User: The target is a bacterial ubiquitin-like domain-containing protein.

Target sequence: MDNPNKPHRSLKVIVIYPPAANPFQDEIVSREETVGALKKRVLVAFGLTEGPQPDGSTTTYTLHHGKDELTDPSQSLGAIAGDKPVLQLKLAQQVTQGDGR

Starting antibody Fv, with heavy and light chains each numbered sequentially: VH: DVQLQESGPSLVKPSQTLSLTCSVTGDSITYNYWSWIRKFPGNRLEYMGYVSYRGNTDYNPSLKSRISITRDTSKNQYYLDLNSVTTEDTATYYCANSDLHYWGQGTLVTVSA VL: DIVLTQSPATLSVTPGNSVSLSCRASQSIDFLLHWYQQKSHESPRLLIKATDYRLSGIPSRFSGSGSGTDFTLSINSVETEDFGMYFCQQSNGQPYTFGGGTKLEIK

Predicted starting complex, target first:
Amino acid sequence: MDNPNKPHRSLKVIVIYPPAANPFQDEIVSREETVGALKKRVLVAFGLTEGPQPDGSTTTYTLHHGKDELTDPSQSLGAIAGDKPVLQLKLAQQVTQGDGR
Amino acid sequence: DVQLQESGPSLVKPSQTLSLTCSVTGDSITYNYWSWIRKFPGNRLEYMGYVSYRGNTDYNPSLKSRISITRDTSKNQYYLDLNSVTTEDTATYYCANSDLHYWGQGTLVTVSA
Amino acid sequence: DIVLTQSPATLSVTPGNSVSLSCRASQSIDFLLHWYQQKSHESPRLLIKATDYRLSGIPSRFSGSGSGTDFTLSINSVETEDFGMYFCQQSNGQPYTFGGGTKLEIK
């Protein structure tokens, strides 16, 4: 029997990466999972890597909840979702060119 | 490229079960969601529900207990069963992937005595 | 259910002119609003995903904007192949819902 005062409710997490034809989806995610941990799983699922690229540019990715960038990798997904059972996020690519010298 | 194709009867009698198949090529249905949508005469679109990569389903409440979406991963197919149909279920039925990016060509199902 | 209200229901336009199609949600749907084109005897075609991301192969005269409850599809310099039905769809809440559509027609 579930204790109604206990915050054990799992989350369904959906991360839209607009270039991809399908979102990342996980139907059972711990509310204690962090933004940083989720981002790592999401990047693997999309086959994406961060860092220097062969053309000299640097690629990073950011997660967004609505208009807000999620900048604290230690923040829990439960804190972002509040009482909602579903958390929907957007993944965006950031490309930084090398220094021109 | 992902391709989806609906198949099934084009005419169903009232009170019967409407059964459709979606055949998927270019992707595995063990990954992502797989959806059914229908378009009524008069251009109204209705999202009917999906089956997930885990085999879980989520149905439009408007269809209550009449709808069942199932899959056969060995055939890379998923299915729509709509029970107890009436003439109001006459529509073009589409299958689509989770982002509704890839759609089948649609199949018109007429419910008529 | 989240209701999407599209306006106008019909939009008559001379090719070369620009138009804006409106989709208003009954509650905030964040950025989770998508735009489709459907021509006669065809399946819906996704044009714009997540408010403003134009898919590969979609002409640059199409753009999307908005947030929360108010969203717009803009078509700059309408071409004859653009005539047909346009639908918005939200994926913020279940069930996913579609707007009633805007018919874009020549005039």

Model: All structures and binding effects discussed here are inferred by computation, not observed.

User: What is the predicted impact of light Lys49Val on binding?

Model: Predicted binding strength falls sharply. This framework lysine hydrogen-bonds to the target's backbone at Pro18 and Ala20 and rests against Pro18. Valine is short and has no side-chain donor, which may explain why the mutant has no reliable modelled pose.

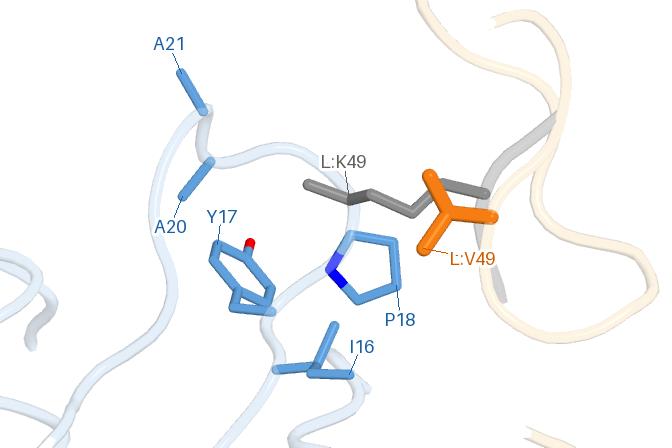
Light Lys49Val overlaid on the parent pose near target Pro18 and Ala20, with the old side chain gray, the new one orange and target residues blue. Each close-up shows one of several predicted models, with close polar atoms joined by dashes; the text follows the consensus of the predictions, so the two can differ.

User: Is light Leu32Lys predicted to strengthen or weaken binding?

Model: It is predicted to weaken it greatly. The CDR-L1 leucine lies against target Ile16 and Gln88, whereas the lysine mutant cannot be placed with confidence. A charge probably sits poorly beside the hydrophobic Ile16.

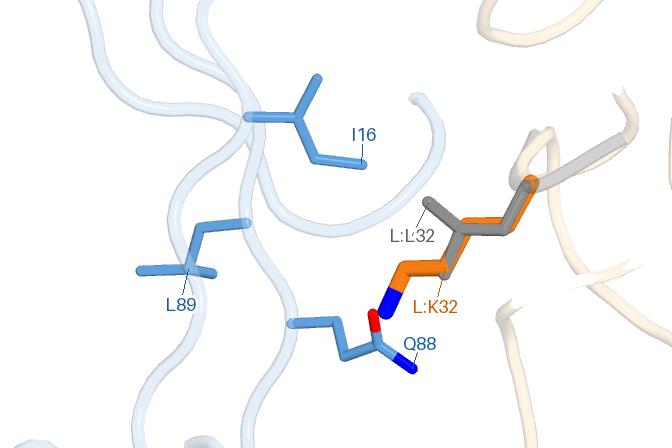
Light Leu32Lys overlaid on the parent pose near target Ile16, Gln88 and Leu89.

User: Does heavy Tyr53Lys + light Ser91Gly tighten or loosen the grip?

Model: It loosens the predicted grip. Heavy Tyr53 in CDR-H2 hydrogen-bonds to the backbone of target Glu27, and the backbone of light Ser91 in CDR-L3 bonds to target Gln88. The mutant's placement is uncertain, and either edit could be responsible.

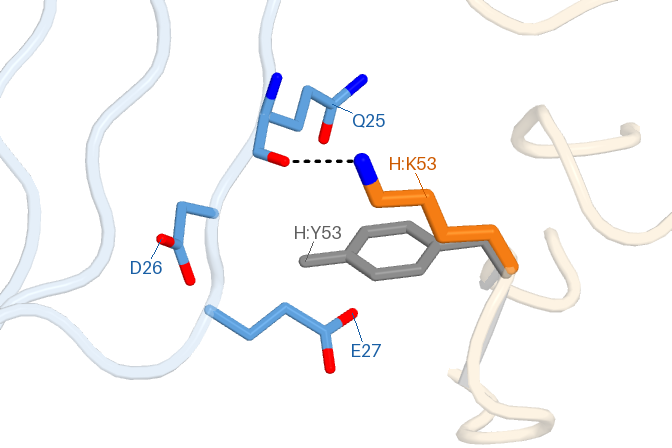
Heavy Tyr53Lys near target Gln25, Asp26 and Glu27.

User: How does heavy Tyr33Arg + Ser52Phe affect binding?

Model: Predicted binding drops steeply, and no dependable pose emerges. Tyr33 in CDR-H1 contacts target Lys12 and hydrogen-bonds to Gln25, while Ser52 in CDR-H2 bonds to target Glu27. Arginine might repel Lys12, and phenylalanine adds bulk while removing a hydroxyl, but their effects cannot be separated.

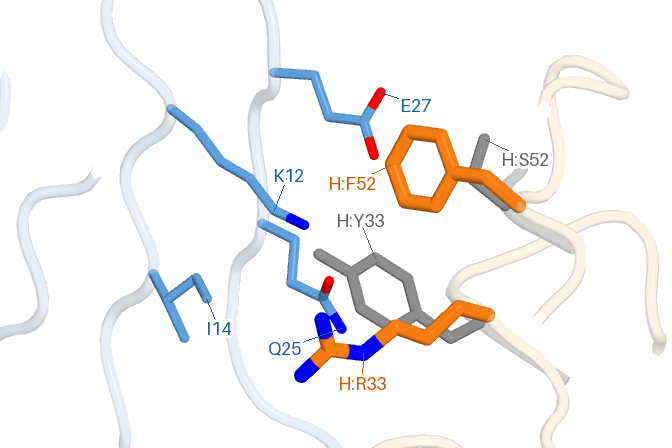
Heavy Tyr33Arg + Ser52Phe near target Lys12, Ile14, Gln25 and Glu27.

User: Should heavy Ser52Gly + Asn97Asp give stronger or weaker binding?

Model: Much weaker, by prediction, with the binding mode unresolved. Glycine lacks the hydroxyl that reaches target Glu27. Asn97 in CDR-H3 hydrogen-bonds to target Asn22 and the Ala21 backbone, and aspartate cannot donate as its amide does. Either loss could matter.

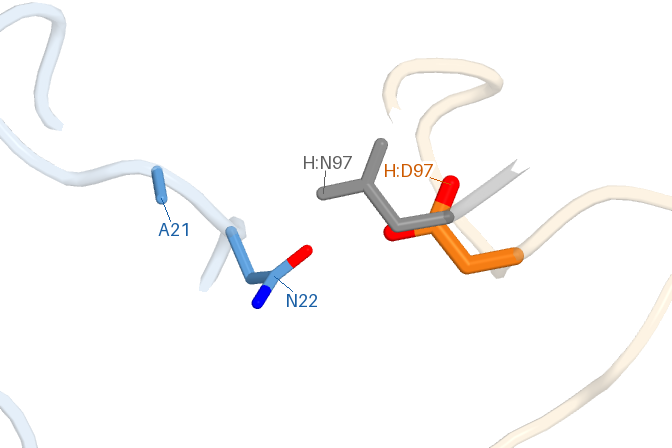
Heavy Asn97Asp near target Ala21 and Asn22.

User: What does heavy Asp99Phe do to the hold on the target?

Model: It strengthens the predicted hold. The CDR-H3 aspartate lies along target Ala21, Asn22 and Pro23. Phenylalanine keeps Pro23 and reaches Ile16, a nonpolar surface that plausibly suits a ring better than a carboxylate. Heavy Tyr53 also settles against target Glu27, and heavy Arg54 forms a salt bridge with it. This mutant becomes the parent sequence.

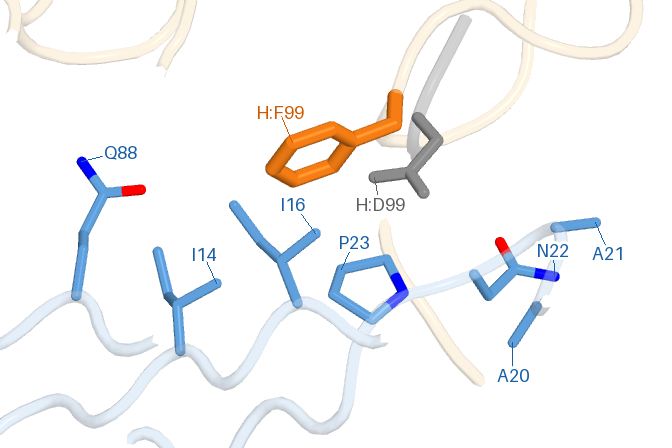
Heavy Asp99Phe near target Ile16, Ala21, Asn22 and Pro23.

User: What is the effect of light Leu32Val?

Model: Computed binding strength increases, and the edit joins the parent sequence. Valine keeps leucine's contact with target Ile16 but not with Gln88. Backbone bonds from light Ser91 and Asn92 to Gln88 give way to a side-chain bond from Asn92. Light Ala50 meets target Pro18, and heavy Asn97 bonds to the target's Ala21 backbone. A smaller, still hydrophobic residue may let these neighbors seat better.

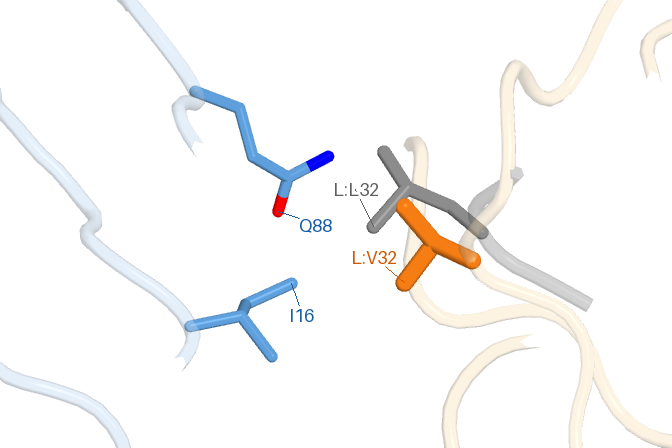
Light Leu32Val beside target Ile16 and Gln88.

User: Is light Asp30Gln expected to help or hurt binding?

Model: It is expected to hurt. Both side chains at this CDR-L1 position only graze target Gly66, so the local contact explains little. Light Ala50 loses touch with target Pro18, suggesting an indirect effect.

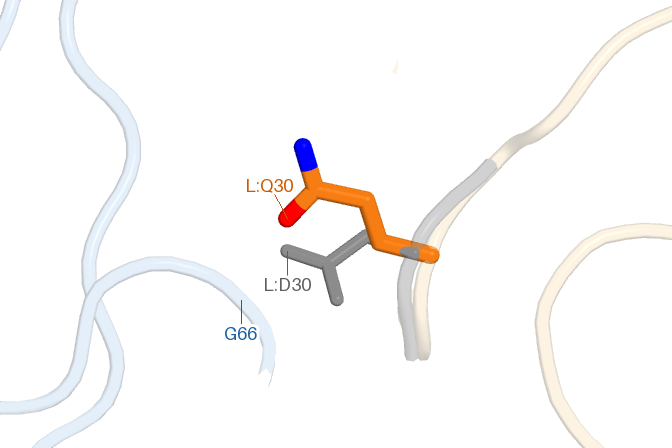
Light Asp30Gln near target Gly66.

User: Does light Ser91Glu weaken or strengthen the grip?

Model: It greatly weakens the modelled grip. Serine and glutamate alike hardly reach target Gln88, but heavy Asn97 loses its bond to the target's Ala21 backbone. The larger, charged side chain may disturb neighboring loops, though the contacts leave the size of the drop unexplained.

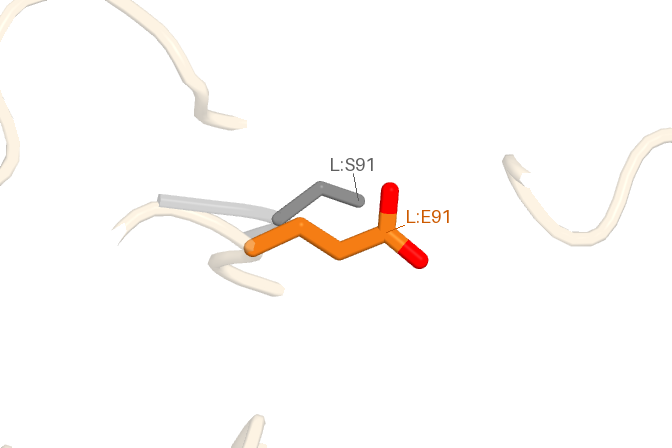
Light Ser91Glu, with no target residue close enough to be drawn.

User: What impact does heavy Asn32Glu + Tyr33Phe have?

Model: Predicted binding strength rises, and both CDR-H1 edits enter the parent sequence. Glutamate rests on target Asn22 as asparagine does. Phenylalanine keeps the packing on target Lys12, Gln25 and Glu27, without the hydrogen bonds that tyrosine makes to Lys12 and Glu27 in the preceding parent. Heavy Ser98 switches its bond from target Asn22 to Gln25, and heavy Arg54 loses its salt bridge. The ring seems to matter more than the hydroxyl, but neither edit can be credited alone.

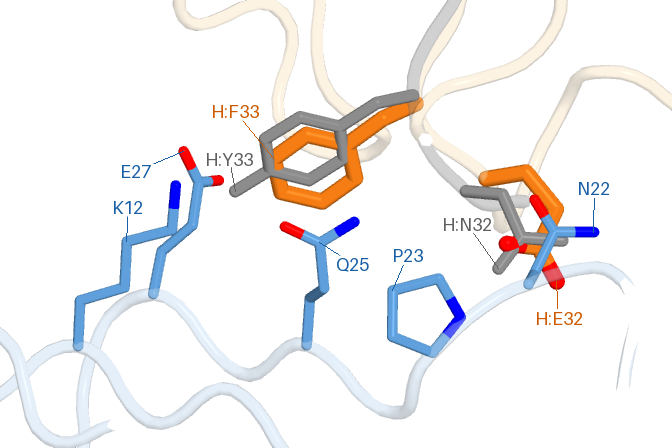
Heavy Asn32Glu + Tyr33Phe near target Lys12, Asn22, Gln25 and Glu27.

User: Is heavy Glu32Lys + Arg54Ser predicted to strengthen or weaken binding?

Model: Neither; predicted binding stays about the same, so the parent sequence stands. Lysine only brushes target Asn22, where glutamate packs. At CDR-H2 position 54, packing against target Glu27 and Ile28 is traded for a serine hydrogen bond to Glu27. Both positions may be tolerant, or the effects may cancel.

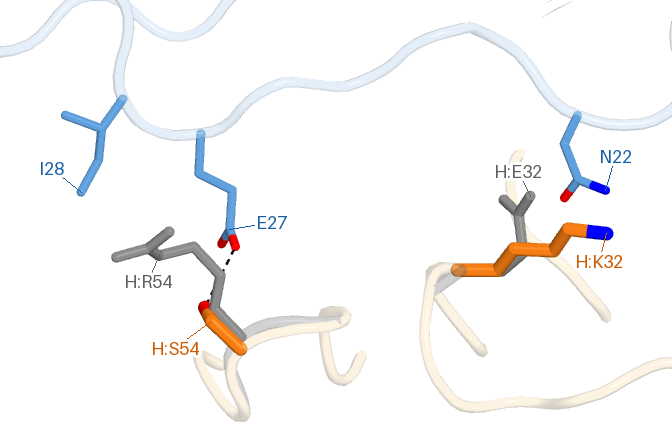
Heavy Glu32Lys + Arg54Ser near target Asn22, Glu27 and Ile28.

User: Does heavy Glu32Ser + light Ala50Phe make the grip firmer or looser?

Model: Far looser, as modelled. Serine keeps little of the contact with target Asn22. Phenylalanine in CDR-L2 retains alanine's contact with target Pro18 and adds Ile16. However, heavy Phe99 leaves Ile16, heavy His101 leaves target Ala21, and heavy Asn97 loses its Ala21 backbone bond. The new ring may crowd out CDR-H3, although the serine could contribute too.

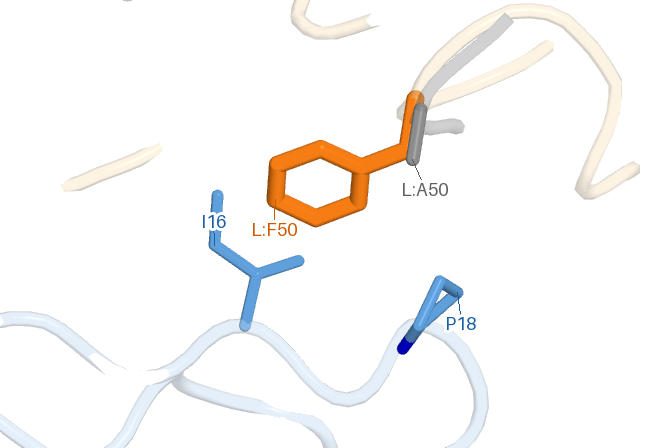
Light Ala50Phe beside target Ile16 and Pro18.

User: How does binding respond to heavy Ser52Asn?

Model: Predicted binding strength decreases sharply. Asparagine still hydrogen-bonds to target Glu27, but heavy Phe33 loses target Lys12 and Glu27, and heavy Tyr53 loses its bond to the Glu27 backbone. New contacts from heavy Glu32, Ser98 and Phe99 to target Asn22 do not compensate. The site seems to need a donor as small as serine, consistent with the earlier mutants carrying glycine or phenylalanine here.

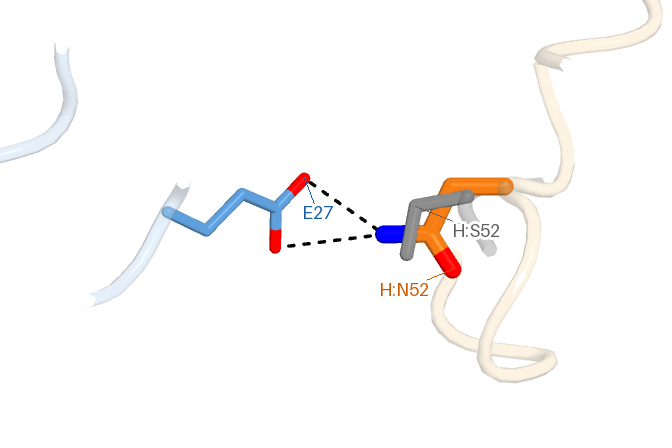
Heavy Ser52Asn beside target Glu27.

User: Is light Val32Ser expected to bind more or less tightly?

Model: Less tightly, by prediction. Serine gains a hydrogen bond to target Gln88 but gives up valine's packing on Ile16. Light Asn92 loses its own Gln88 bond, while light Ala50 and heavy Tyr53 stop packing on target Pro18 and Glu27, respectively. Together with leucine and lysine, this points to a preference for a compact hydrophobic residue.

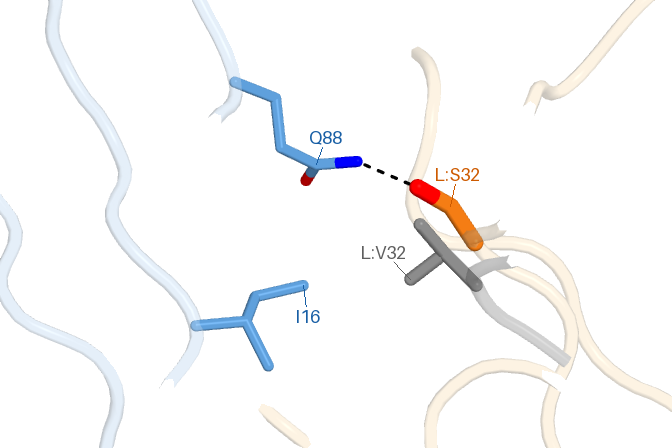
Light Val32Ser beside target Ile16 and Gln88.

User: Does heavy Asn97Tyr + light Asn92Thr strengthen or weaken the hold?

Model: It weakens the computed hold considerably, leaving no trustworthy pose. In the parent sequence, heavy Asn97 bonds to target Asn22 and the Ala21 backbone, and light Asn92 bonds to target Gln88. Bulky tyrosine and short threonine may each miss the amide's geometry, so the cause remains unassigned.

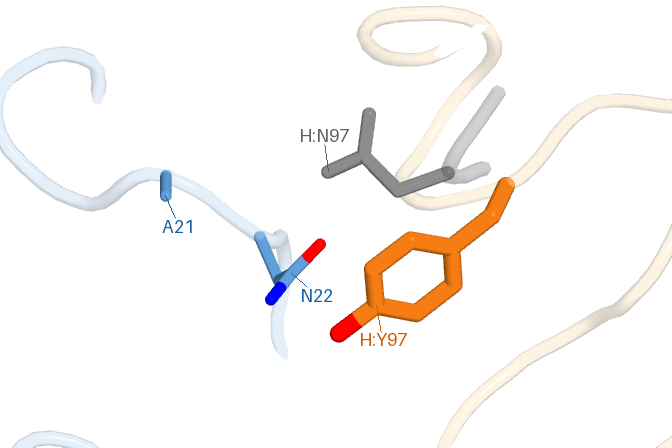
Heavy Asn97Tyr near target Ala21 and Asn22.

User: What is the impact of heavy Asn56Ser?

Model: Predicted binding is essentially unaffected, and the edit is not carried forward. Serine keeps this CDR-H2 position's hydrogen bond to target Glu27 but loses asparagine's packing there. Heavy Arg54 regains its salt bridge to Glu27, perhaps offsetting the loss.

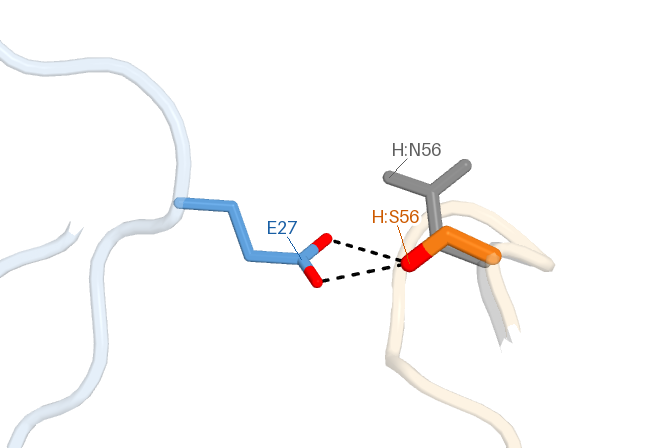
Heavy Asn56Ser beside target Glu27.

User: Which design is best overall?

Model: The one combining heavy Asn32Glu + Tyr33Phe + Asp99Phe with light Leu32Val. It is predicted to bind far better than the starting design, and its modelled interface is confident.

Its sequence: VH: DVQLQESGPSLVKPSQTLSLTCSVTGDSITYEFWSWIRKFPGNRLEYMGYVSYRGNTDYNPSLKSRISITRDTSKNQYYLDLNSVTTEDTATYYCANSFLHYWGQGTLVTVSA VL: DIVLTQSPATLSVTPGNSVSLSCRASQSIDFVLHWYQQKSHESPRLLIKATDYRLSGIPSRFSGSGSGTDFTLSINSVETEDFGMYFCQQSNGQPYTFGGGTKLEIK

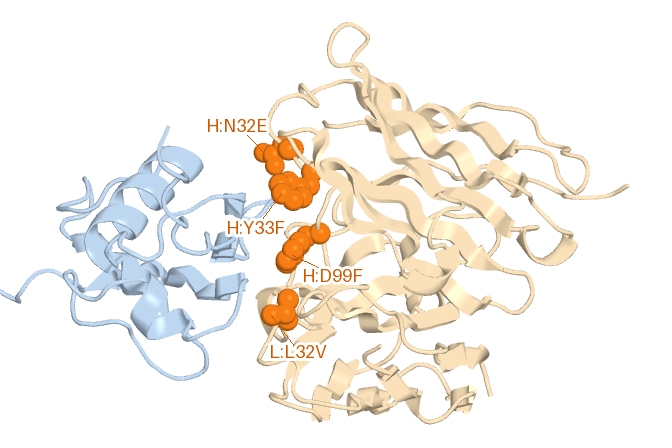
The final complex, with the target pale blue, the binder pale orange and side chains that differ from the start as orange spheres.

User: What does this target want from a binder?

Model: The predictions favor hydrophobic cover for target Ile16 and Pro23, with an aromatic ring at heavy 99 and compact valine at light 32. Along the target's Pro18 to Asn22 loop, they favor the long donor light Lys49 and appear to favor the amide of heavy Asn97 and small light Ala50, though those two change only in paired edits.

Around target Lys12, Gln25 and Glu27, the preferred arrangement is a ring at heavy 33, which needs no hydroxyl, with small, hydrogen-bonding heavy Ser52 and neighboring Tyr53. Light Asn92 supplies a bond to target Gln88. Heavy 56 accepts asparagine or serine, and heavy 32 and 54 may also allow some variety.

The predictions argue against charged or polar side chains at light 32, valine at light 49, glutamine at light 30, glutamate at light 91, and extra bulk at heavy 52 or, probably, light 50. They do not favor a new contact that comes at the cost of the packing and backbone bonds around it.